# Redesigning an antibody Fv against a Solobacterium phage protein

The target is a phage protein from Solobacterium, or possibly one domain of it: MHERRKGMVQVKVTQDYFDRERDKLMNVDDQFECSQERAELLTMFGVVKIVREDEEIIEETEVTAEE

The starting heavy and light chains, each numbered sequentially: VH: QVQLPESGPRLVKPSETLSLTCSVSGEFDPGLLYLWTWIRQHPGKGLEWIGNINQGGTTYYSPSLKTRLTISIDTSKNQFYLRLNSATAADTAVYYCARYSFDLYLEPSEPDFTVVWGQGTTVTVSS VL: DIVMTQSPLSLPVTPGEPASISCRSSQSLLDLDDNSNFDWYLQKPGQSPQLLIYLTSNRFSGVPDRFSGSGSGTYFTLKISRVEAEDVGVYYCMQVLHSTNTFGQGTKVEIK

The two are predicted to dock like this:
């Protein structure tokens, strides 16, 4: 899927933040597409994570990580 | 211009805790995202990344330091902190703080990413 | 741990000539689970470090276009098309992972 659209990835919001590009408050669990470059910056700043296709399907698992 | 003075004791005894404060001048802009970083530079050597704390409050630490390292922030005081336990002579260095900011502004021809550095403070670990 | 190895460690230059610095990571940045980024920094004599290039090839604000970055995987390059006297200092590559960052050991650029 994403290999045909270079640089576009799906992200999921992990911390509420105001998105000036979209002129709106993004809430935890909101999802959107953006460039790989932008997704990496937003991840570095701690407000999103990049969603892989399998994670998108099972995003609300009841089991947390081992640690 | 935003400034990031580092402060704290310049001489630390072995086995004691190295503690530094980075004070960020200027206003917090709720339209920006921030990332706060510590790095250091040993005498005559290159740069070493210590760790950072991001907007979500998550800390990430250099693997070699993580067992002794705490980074924290007080956004109401616009200050962030470095605490390195059990200091040794190998921790002697110039310590720099830095703040990265990400402006989500849409103009594609302008950078929406900035970084500001402190001037550095020398900490010596010696008996 | 990721190790970033720079080459050369010392680079004497003549002003007006091109210069090239390479950086090799111990693991492919494309194979890591964390999102990865690659930066170049310059520390001029007596100054704090300054960002030159981020995300492999993007020049930071105010950086002259004689600086360019490229690379992928395990091998990254910074090029200066025409070195100027003000370009002296120590250049560092840095691996930027979501969870950790690692500097190379530095390349000292100085006038012959």
């Amino acid at each position: 899927m994403h290999e045909r659209r270079k640089g576009m990835v799906q992200v999921k919001v992990t911390q509420d933040y105001f998105d000036r590009e979209r002129d709106k408050l993004m809430n935890v669990d909101d999802q959107f597409e953006c460039s790989q470059e932008r997704a990496e910056l937003l991840t570095m700043f701690g407000v999103v994570k990049i969603v892989r296709e399998d994670e998108e399907i099972i995003e609300e698992t009841e089991v947390t990580a081992e640690e | 211009q935003v400034q990031l003075p580092e402060s704290g004791p310049r001489l630390v005894k072995p086995s004691e805790t190295l503690s530094l404060t980075c004070s960020v001048s200027g206003e917090f802009d709720p339209g920006l995202l921030y990332l706060w970083t510590w790095i250091r530079q040993h005498p005559g050597k290159g740069l070493e990344w210590i760790g950072n704390i991001n907007q979500g409050g998550t800390t990430y630490y250099s693997p070699s330091l993580k067992t002794r390292l705490t980074i924290s922030i007080d956004t109401s005081k616009n200050q962030f902190y470095l605490r390195l336990n059990s200091a040794t002579a190998a921790d002697t260095a110039v310590y720099y703080c830095a703040r990265y900011s990400f402006d989500l502004y849409l103009e594609p021809s302008e950078p929406d990413f900035t970084v500001v550095w402190g001037q550095g403070t020398t900490v010596t670990v010696s008996s | 741990d990721i190790v970033m190895t720079q080459s050369p460690l010392s680079l004497p230059v003549t002003p007006g000539e091109p210069a090239s610095i390479s950086c090799r990571s111990s693991q492919s940045l494309l194979d890591l689970d964390d999102n990865s980024n690659f930066d170049w920094y310059l520390q001029k004599p007596g100054q704090s470090p300054q960002l030159l290039i981020y995300l492999t090839s993007n020049r930071f604000s105010g950086v002259p276009d004689r600086f360019s970055g490229s690379g992928s995987g395990t091998y990254f390059t910074l090029k200066i098309s025409r070195v100027e006297a003000e370009d002296v200092g120590v250049y560092y590559c840095m691996q930027v992972l979501h969870s950790t960052n690692t500097f190379g050991q530095g390349t000292k650029v100085e006038i012959k």

All structures and binding effects here are computed predictions, not laboratory measurements.

## Heavy D112Y

Q: Heavy D112, in CDR-H3, forms a salt bridge with target R38. What happens when tyrosine takes its place?

A: Predicted binding is essentially unchanged, so the starting design remains the baseline. The tyrosine hydrogen-bonds to target E37 and rests against L41, which may make up for the lost charge pair.

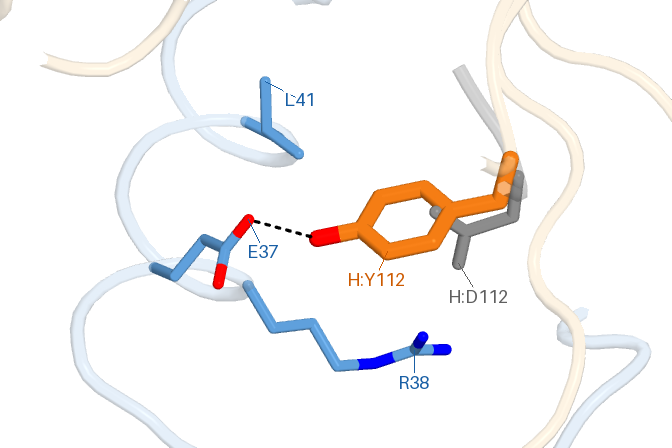
Heavy D112Y with target E37, R38 and L41; close-ups show the old side chain gray, the new one orange and target residues blue. Each close-up shows one of several predicted models, with close polar atoms joined by dashes; the text follows the consensus of the predictions, so the two can differ.

## Heavy N54Y

Q: Heavy N54, in CDR-H2, lies against target F45 and G46. How does tyrosine fare here?

A: This is a predicted loss, and the asparagine stays. The variant cannot be placed reliably on the target. Tyrosine may fit these surroundings poorly, but the cause remains open.

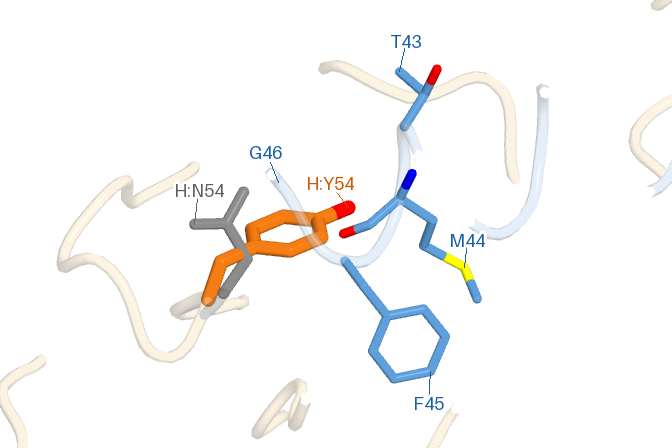
Heavy N54Y, laid onto the earlier design's pose, with target T43, M44, F45 and G46.

## Heavy Y105A

Q: Heavy Y105, in CDR-H3, leans on target R20. What does trimming it to alanine do?

A: A predicted gain makes this variant the baseline. Alanine still touches target R20. Heavy N54 gains a hydrogen bond to the backbone of target F45, while light H98 stops resting against target T43. The ring seems dispensable, and removing it may let the loops settle better.

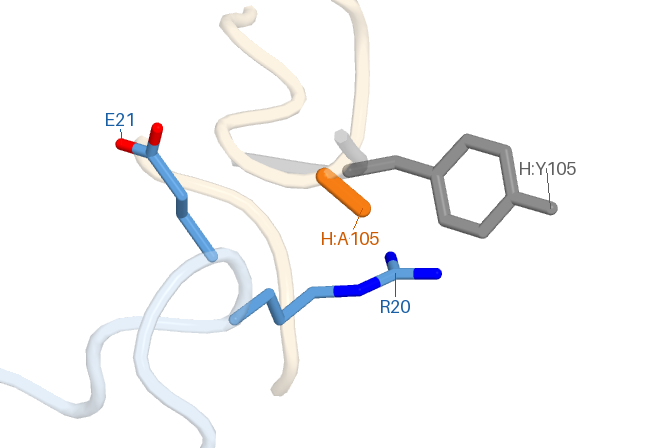
Heavy Y105A with target R20 and E21.

## Heavy Y100H

Q: Heavy Y100, in CDR-H3, sits against target M44 and F45. What follows from replacing it with histidine?

A: The result is a predicted loss, so tyrosine is kept. No trustworthy pose emerges. A smaller, more polar ring probably covers these nonpolar helix residues less well.

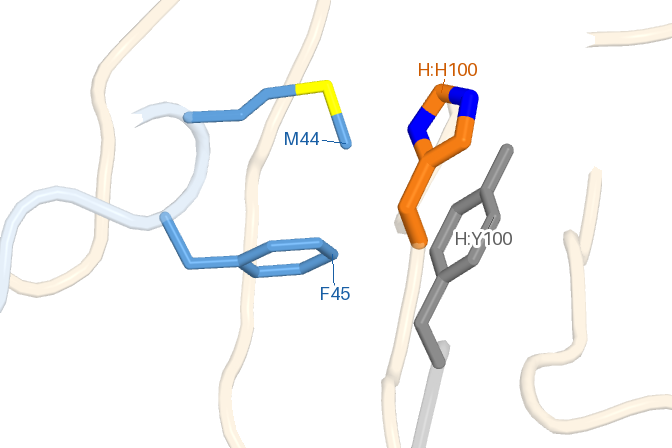
Heavy Y100H with target M44 and F45.

## Heavy G56P

Q: Heavy G56, in CDR-H2, only grazes target Q15. What is the effect of proline?

A: Predicted binding holds level, and the baseline stands. Proline rests against target Q15, and heavy L104 gains contact with target E21. The loop apparently tolerates a rigid residue without profiting from it.

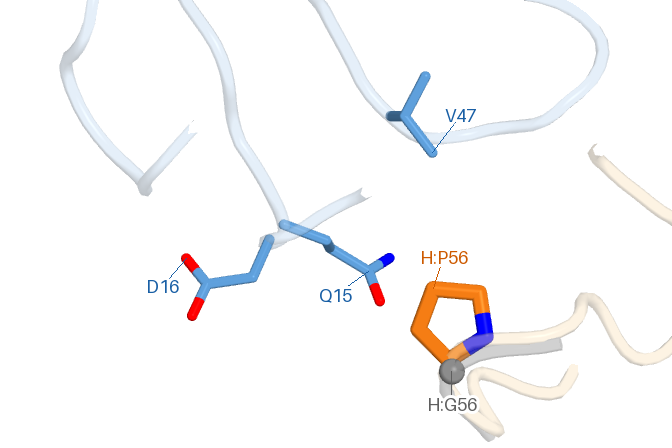
Heavy G56P with target Q15, D16 and V47.

## Heavy L32S

Q: Heavy L32, in CDR-H1, brushes target R20. What happens with serine?

A: Serine brings a predicted loss and is dropped. It too just brushes target R20. Heavy L104 and L106 pick up contacts with target E21, but heavy L104 leaves target D19, and hydrogen bonds from heavy N54 and T58 to target F45 and Q15 disappear. Leucine's nonpolar bulk may help position the neighboring loops.

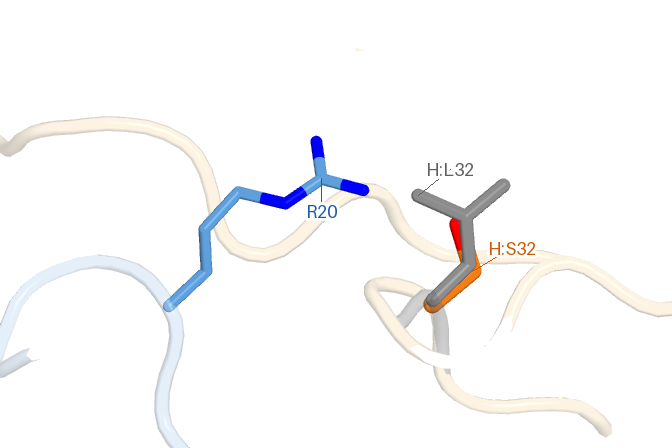
Heavy L32S with target R20.

## Heavy L33M

Q: Heavy L33, in CDR-H1, nestles against target Y17 and F45. How does methionine compare?

A: The predicted loss is large, and leucine stays. The variant's position on the target becomes uncertain. Both side chains are nonpolar, so shape probably matters: branched leucine may fit these aromatic rings better than long, flexible methionine.

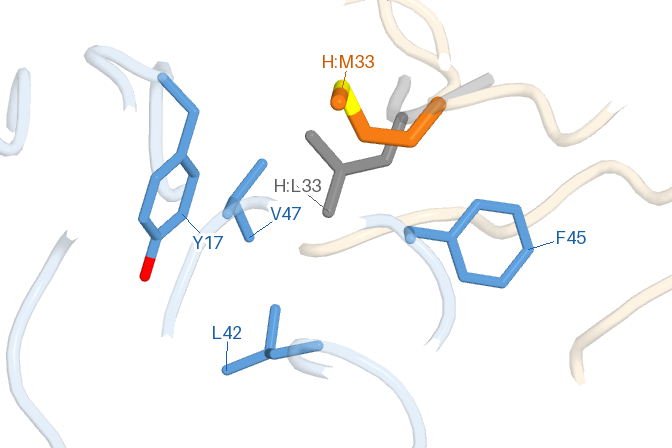
Heavy L33M with target Y17, L42, F45 and V47.

## Heavy P108M

Q: Heavy P108, in CDR-H3, has glancing contact with target E37 and R38. What does methionine do here?

A: A predicted loss leaves the baseline in place. Methionine only skims target R38, and the antibody sits differently. The backbone of heavy A105 gains a hydrogen bond to target R38, while heavy N54 loses its bond to target F45. Proline may serve mainly to hold the loop's shape.

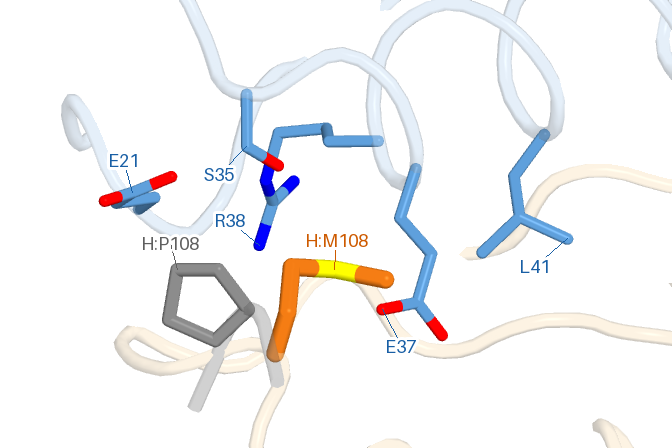
Heavy P108M with target E21, S35, E37, R38 and L41.

## Heavy T58S, S101T and F102L

Q: Heavy T58, in CDR-H2, hydrogen-bonds to target Q15. In CDR-H3, heavy S101 grazes target F45, and heavy F102 lies against target R38, L41 and F45. What happens when they become serine, threonine and leucine, respectively?

A: Together they give a predicted gain, and all three join the baseline. Heavy S58 keeps the hydrogen bond, T101 still grazes target F45, and L102 retains target L41 and F45 but leaves R38. The backbone of heavy G56 now also bonds to target Q15. Smaller side chains at 58 and 102 may ease the fit, but no single replacement can take the credit.

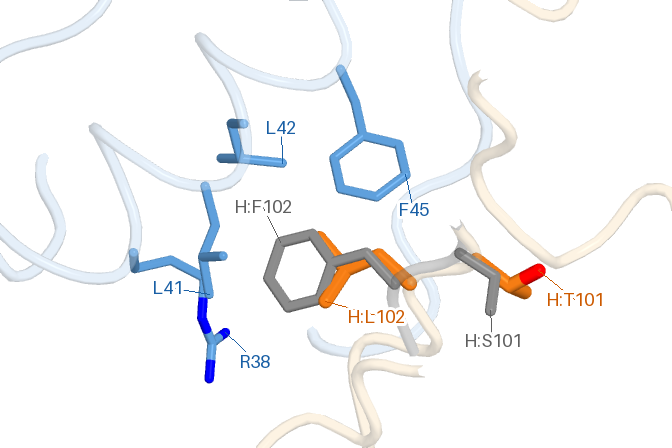
Heavy F102L and S101T with target R38, L41, L42 and F45.

## Heavy L32I, N54F and G56R

Q: Heavy L32 now rests against target R20. Heavy N54 hydrogen-bonds to target Q15 and the F45 backbone, and the heavy G56 backbone bonds to Q15. How do isoleucine, phenylalanine and arginine fare in their respective places?

A: There is little predicted change, and none is adopted. Heavy I32 only brushes target R20, F54 lies against target F45 and G46, and R56 grazes target Q15 and D16. Heavy S58 also loses its bond to target Q15. Nonpolar contact may offset the missing hydrogen bonds. A ring can evidently be accommodated at 54 in this combination, so size alone does not explain the N54Y result.

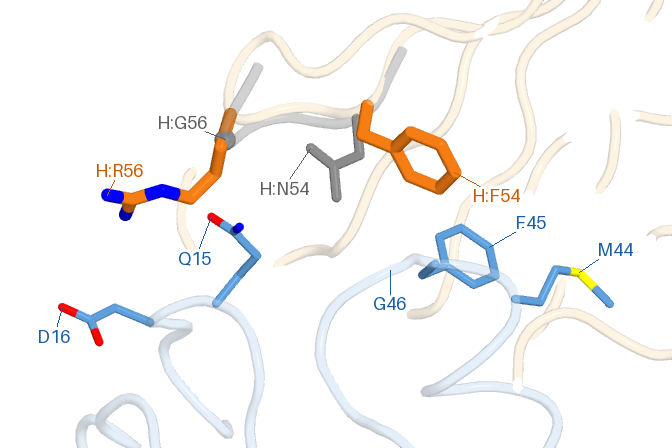
Heavy N54F and G56R with target Q15, D16, M44, F45 and G46.

## Light N37F

Q: Light N37, in CDR-L1, hydrogen-bonds to target E40. What comes of substituting phenylalanine?

A: The prediction is about even, so asparagine remains. The ring leans on target E40. Light N35 gains contact with target K49 and a bond to the I50 backbone, and heavy P111 reaches target L41. Meanwhile heavy L33 leaves target V47, and heavy G56 loses its bond to target Q15. These changes may simply cancel.

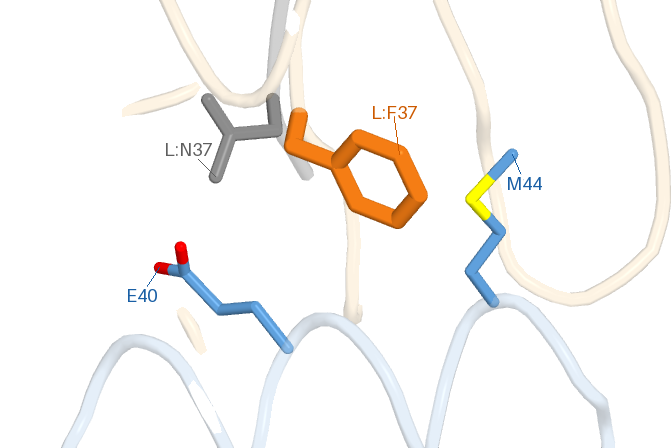
Light N37F with target E40 and M44.

## Light Y54L

Q: Light Y54, a framework residue, lies against target L41. What happens with leucine?

A: This replacement is a predicted loss and is not kept. Leucine makes no lasting contact with the target. Light L55 also lets go of target M44, and heavy N54 loses its bond to target Q15. Tyrosine's broad ring probably reaches the helix in a way leucine cannot.

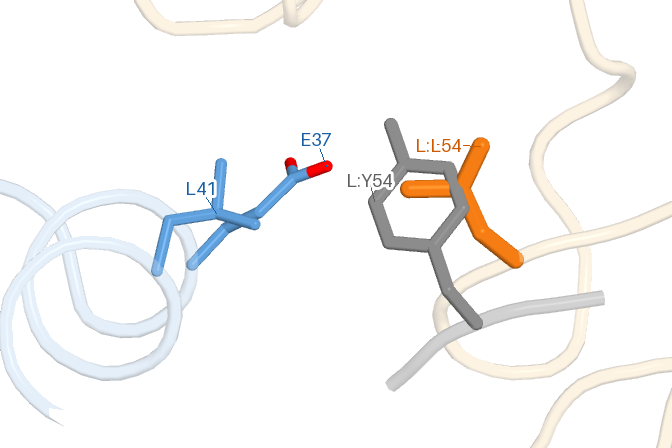
Light Y54L with target E37 and L41.

## Heavy G56S

Q: The backbone of heavy G56 hydrogen-bonds to target Q15. What does serine do at this position?

A: Glycine stays, as serine gives a predicted loss. It bonds to the backbone of target D16 instead, while heavy P111 gains contact with target L41 and light Y54 with target M44. These contacts do not explain the loss, and crowding is unlikely, since variants with proline or arginine here hold level.

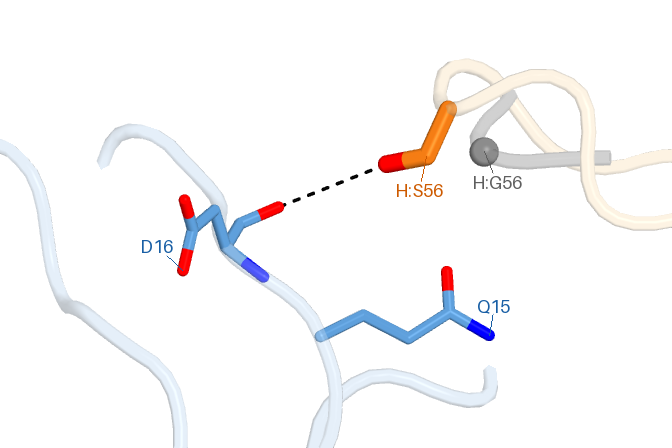
Heavy G56S with target Q15 and D16.

## Heavy L106D

Q: Heavy L106, in CDR-H3, just grazes target E21. How does aspartate fare?

A: Predicted binding hardly moves, and the baseline is retained. The aspartate has no persistent target contact, suggesting that this side chain contributes little to the interface.

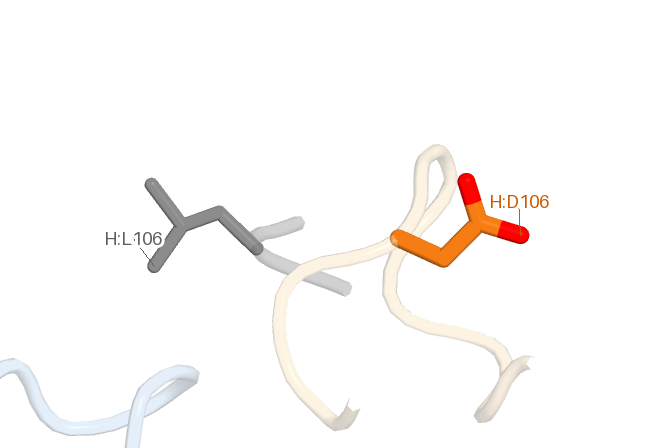
Heavy L106D, with the old binder laid onto the new pose and no target residue close enough to draw.

## Heavy P111D

Q: Heavy P111, in CDR-H3, has no consistent contact with the target. What follows from changing it to aspartate?

A: The variant shows a predicted gain and becomes the baseline. Aspartate makes no regular contact either, but target R38 gains a hydrogen bond from the heavy L106 backbone and a salt bridge with heavy D112. Heavy G56 loses its bond to target Q15. The benefit is probably indirect, with a freer or more acidic loop engaging the arginine better.

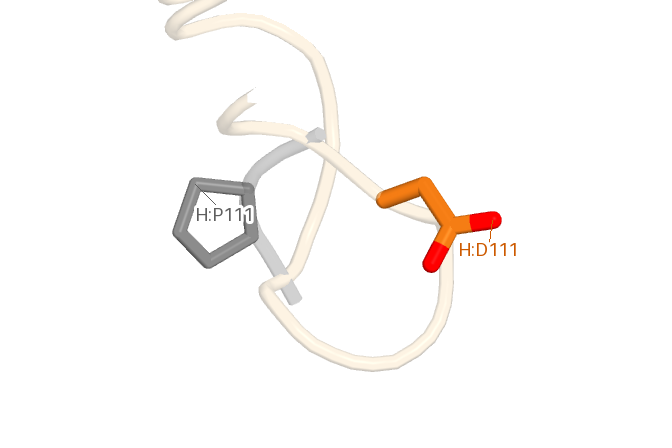
Heavy P111D, with the old binder laid onto the new pose and no target residue close enough to draw.

## Light Y54R

Q: Light Y54 still rests against target L41. What is the effect of arginine?

A: With a predicted loss, the replacement is set aside. Arginine finds no stable partner on the target, and the antibody repositions. Heavy D29 loses its salt bridge with target R20. Heavy N54 trades its bonds to target Q15 and F45 for one to the M44 backbone, and lies against F45 and G46. As with leucine, the likely cost is losing the ring against target L41.

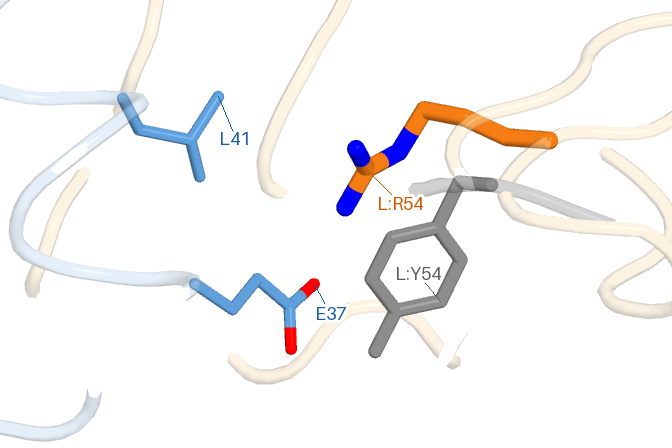
Light Y54R with target E37 and L41.

## The resulting design

The best design carries heavy T58S, S101T, F102L, Y105A and P111D, with the light chain unchanged. It shows a large predicted gain over the start, and its interface is modelled with confidence.

Its sequences: VH: QVQLPESGPRLVKPSETLSLTCSVSGEFDPGLLYLWTWIRQHPGKGLEWIGNINQGGSTYYSPSLKTRLTISIDTSKNQFYLRLNSATAADTAVYYCARYTLDLALEPSEDDFTVVWGQGTTVTVSS VL: DIVMTQSPLSLPVTPGEPASISCRSSQSLLDLDDNSNFDWYLQKPGQSPQLLIYLTSNRFSGVPDRFSGSGSGTYFTLKISRVEAEDVGVYYCMQVLHSTNTFGQGTKVEIK

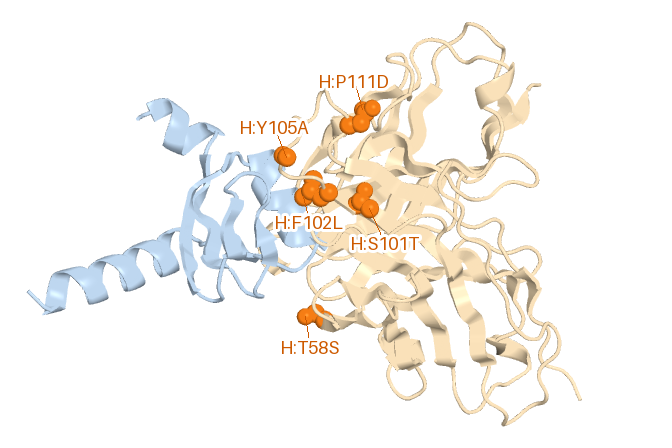
The whole final complex, with the target pale blue, the binder pale orange and side chains that differ from the start as orange spheres.

## What this target wants from a binder

The predictions favor well-fitted nonpolar side chains over target L41, M44 and F45 on the helix, and over the strand residue Y17. Keep leucine at heavy 33 and tyrosine at heavy 100 and light 54. Heavy L35, L102, L104 and F113 and light L55 complete this nonpolar surface.

Around it, the favored design pairs acids with arginines: heavy D29 and D103 with target R20, and heavy D112 with target R38. Small polar residues supply hydrogen bonds, from heavy N54 and S58 to target Q15 and from light N37 to target E40, though several of these polar contacts can be traded at little predicted cost. Within CDR-H3, the predictions favor alanine at 105, proline at 108 and aspartate at 111, probably for their effects on the loop.

They argue most strongly against methionine at heavy 33. They also disfavor heavy L32S, N54Y, G56S, Y100H and P108M, and leucine or arginine at light 54.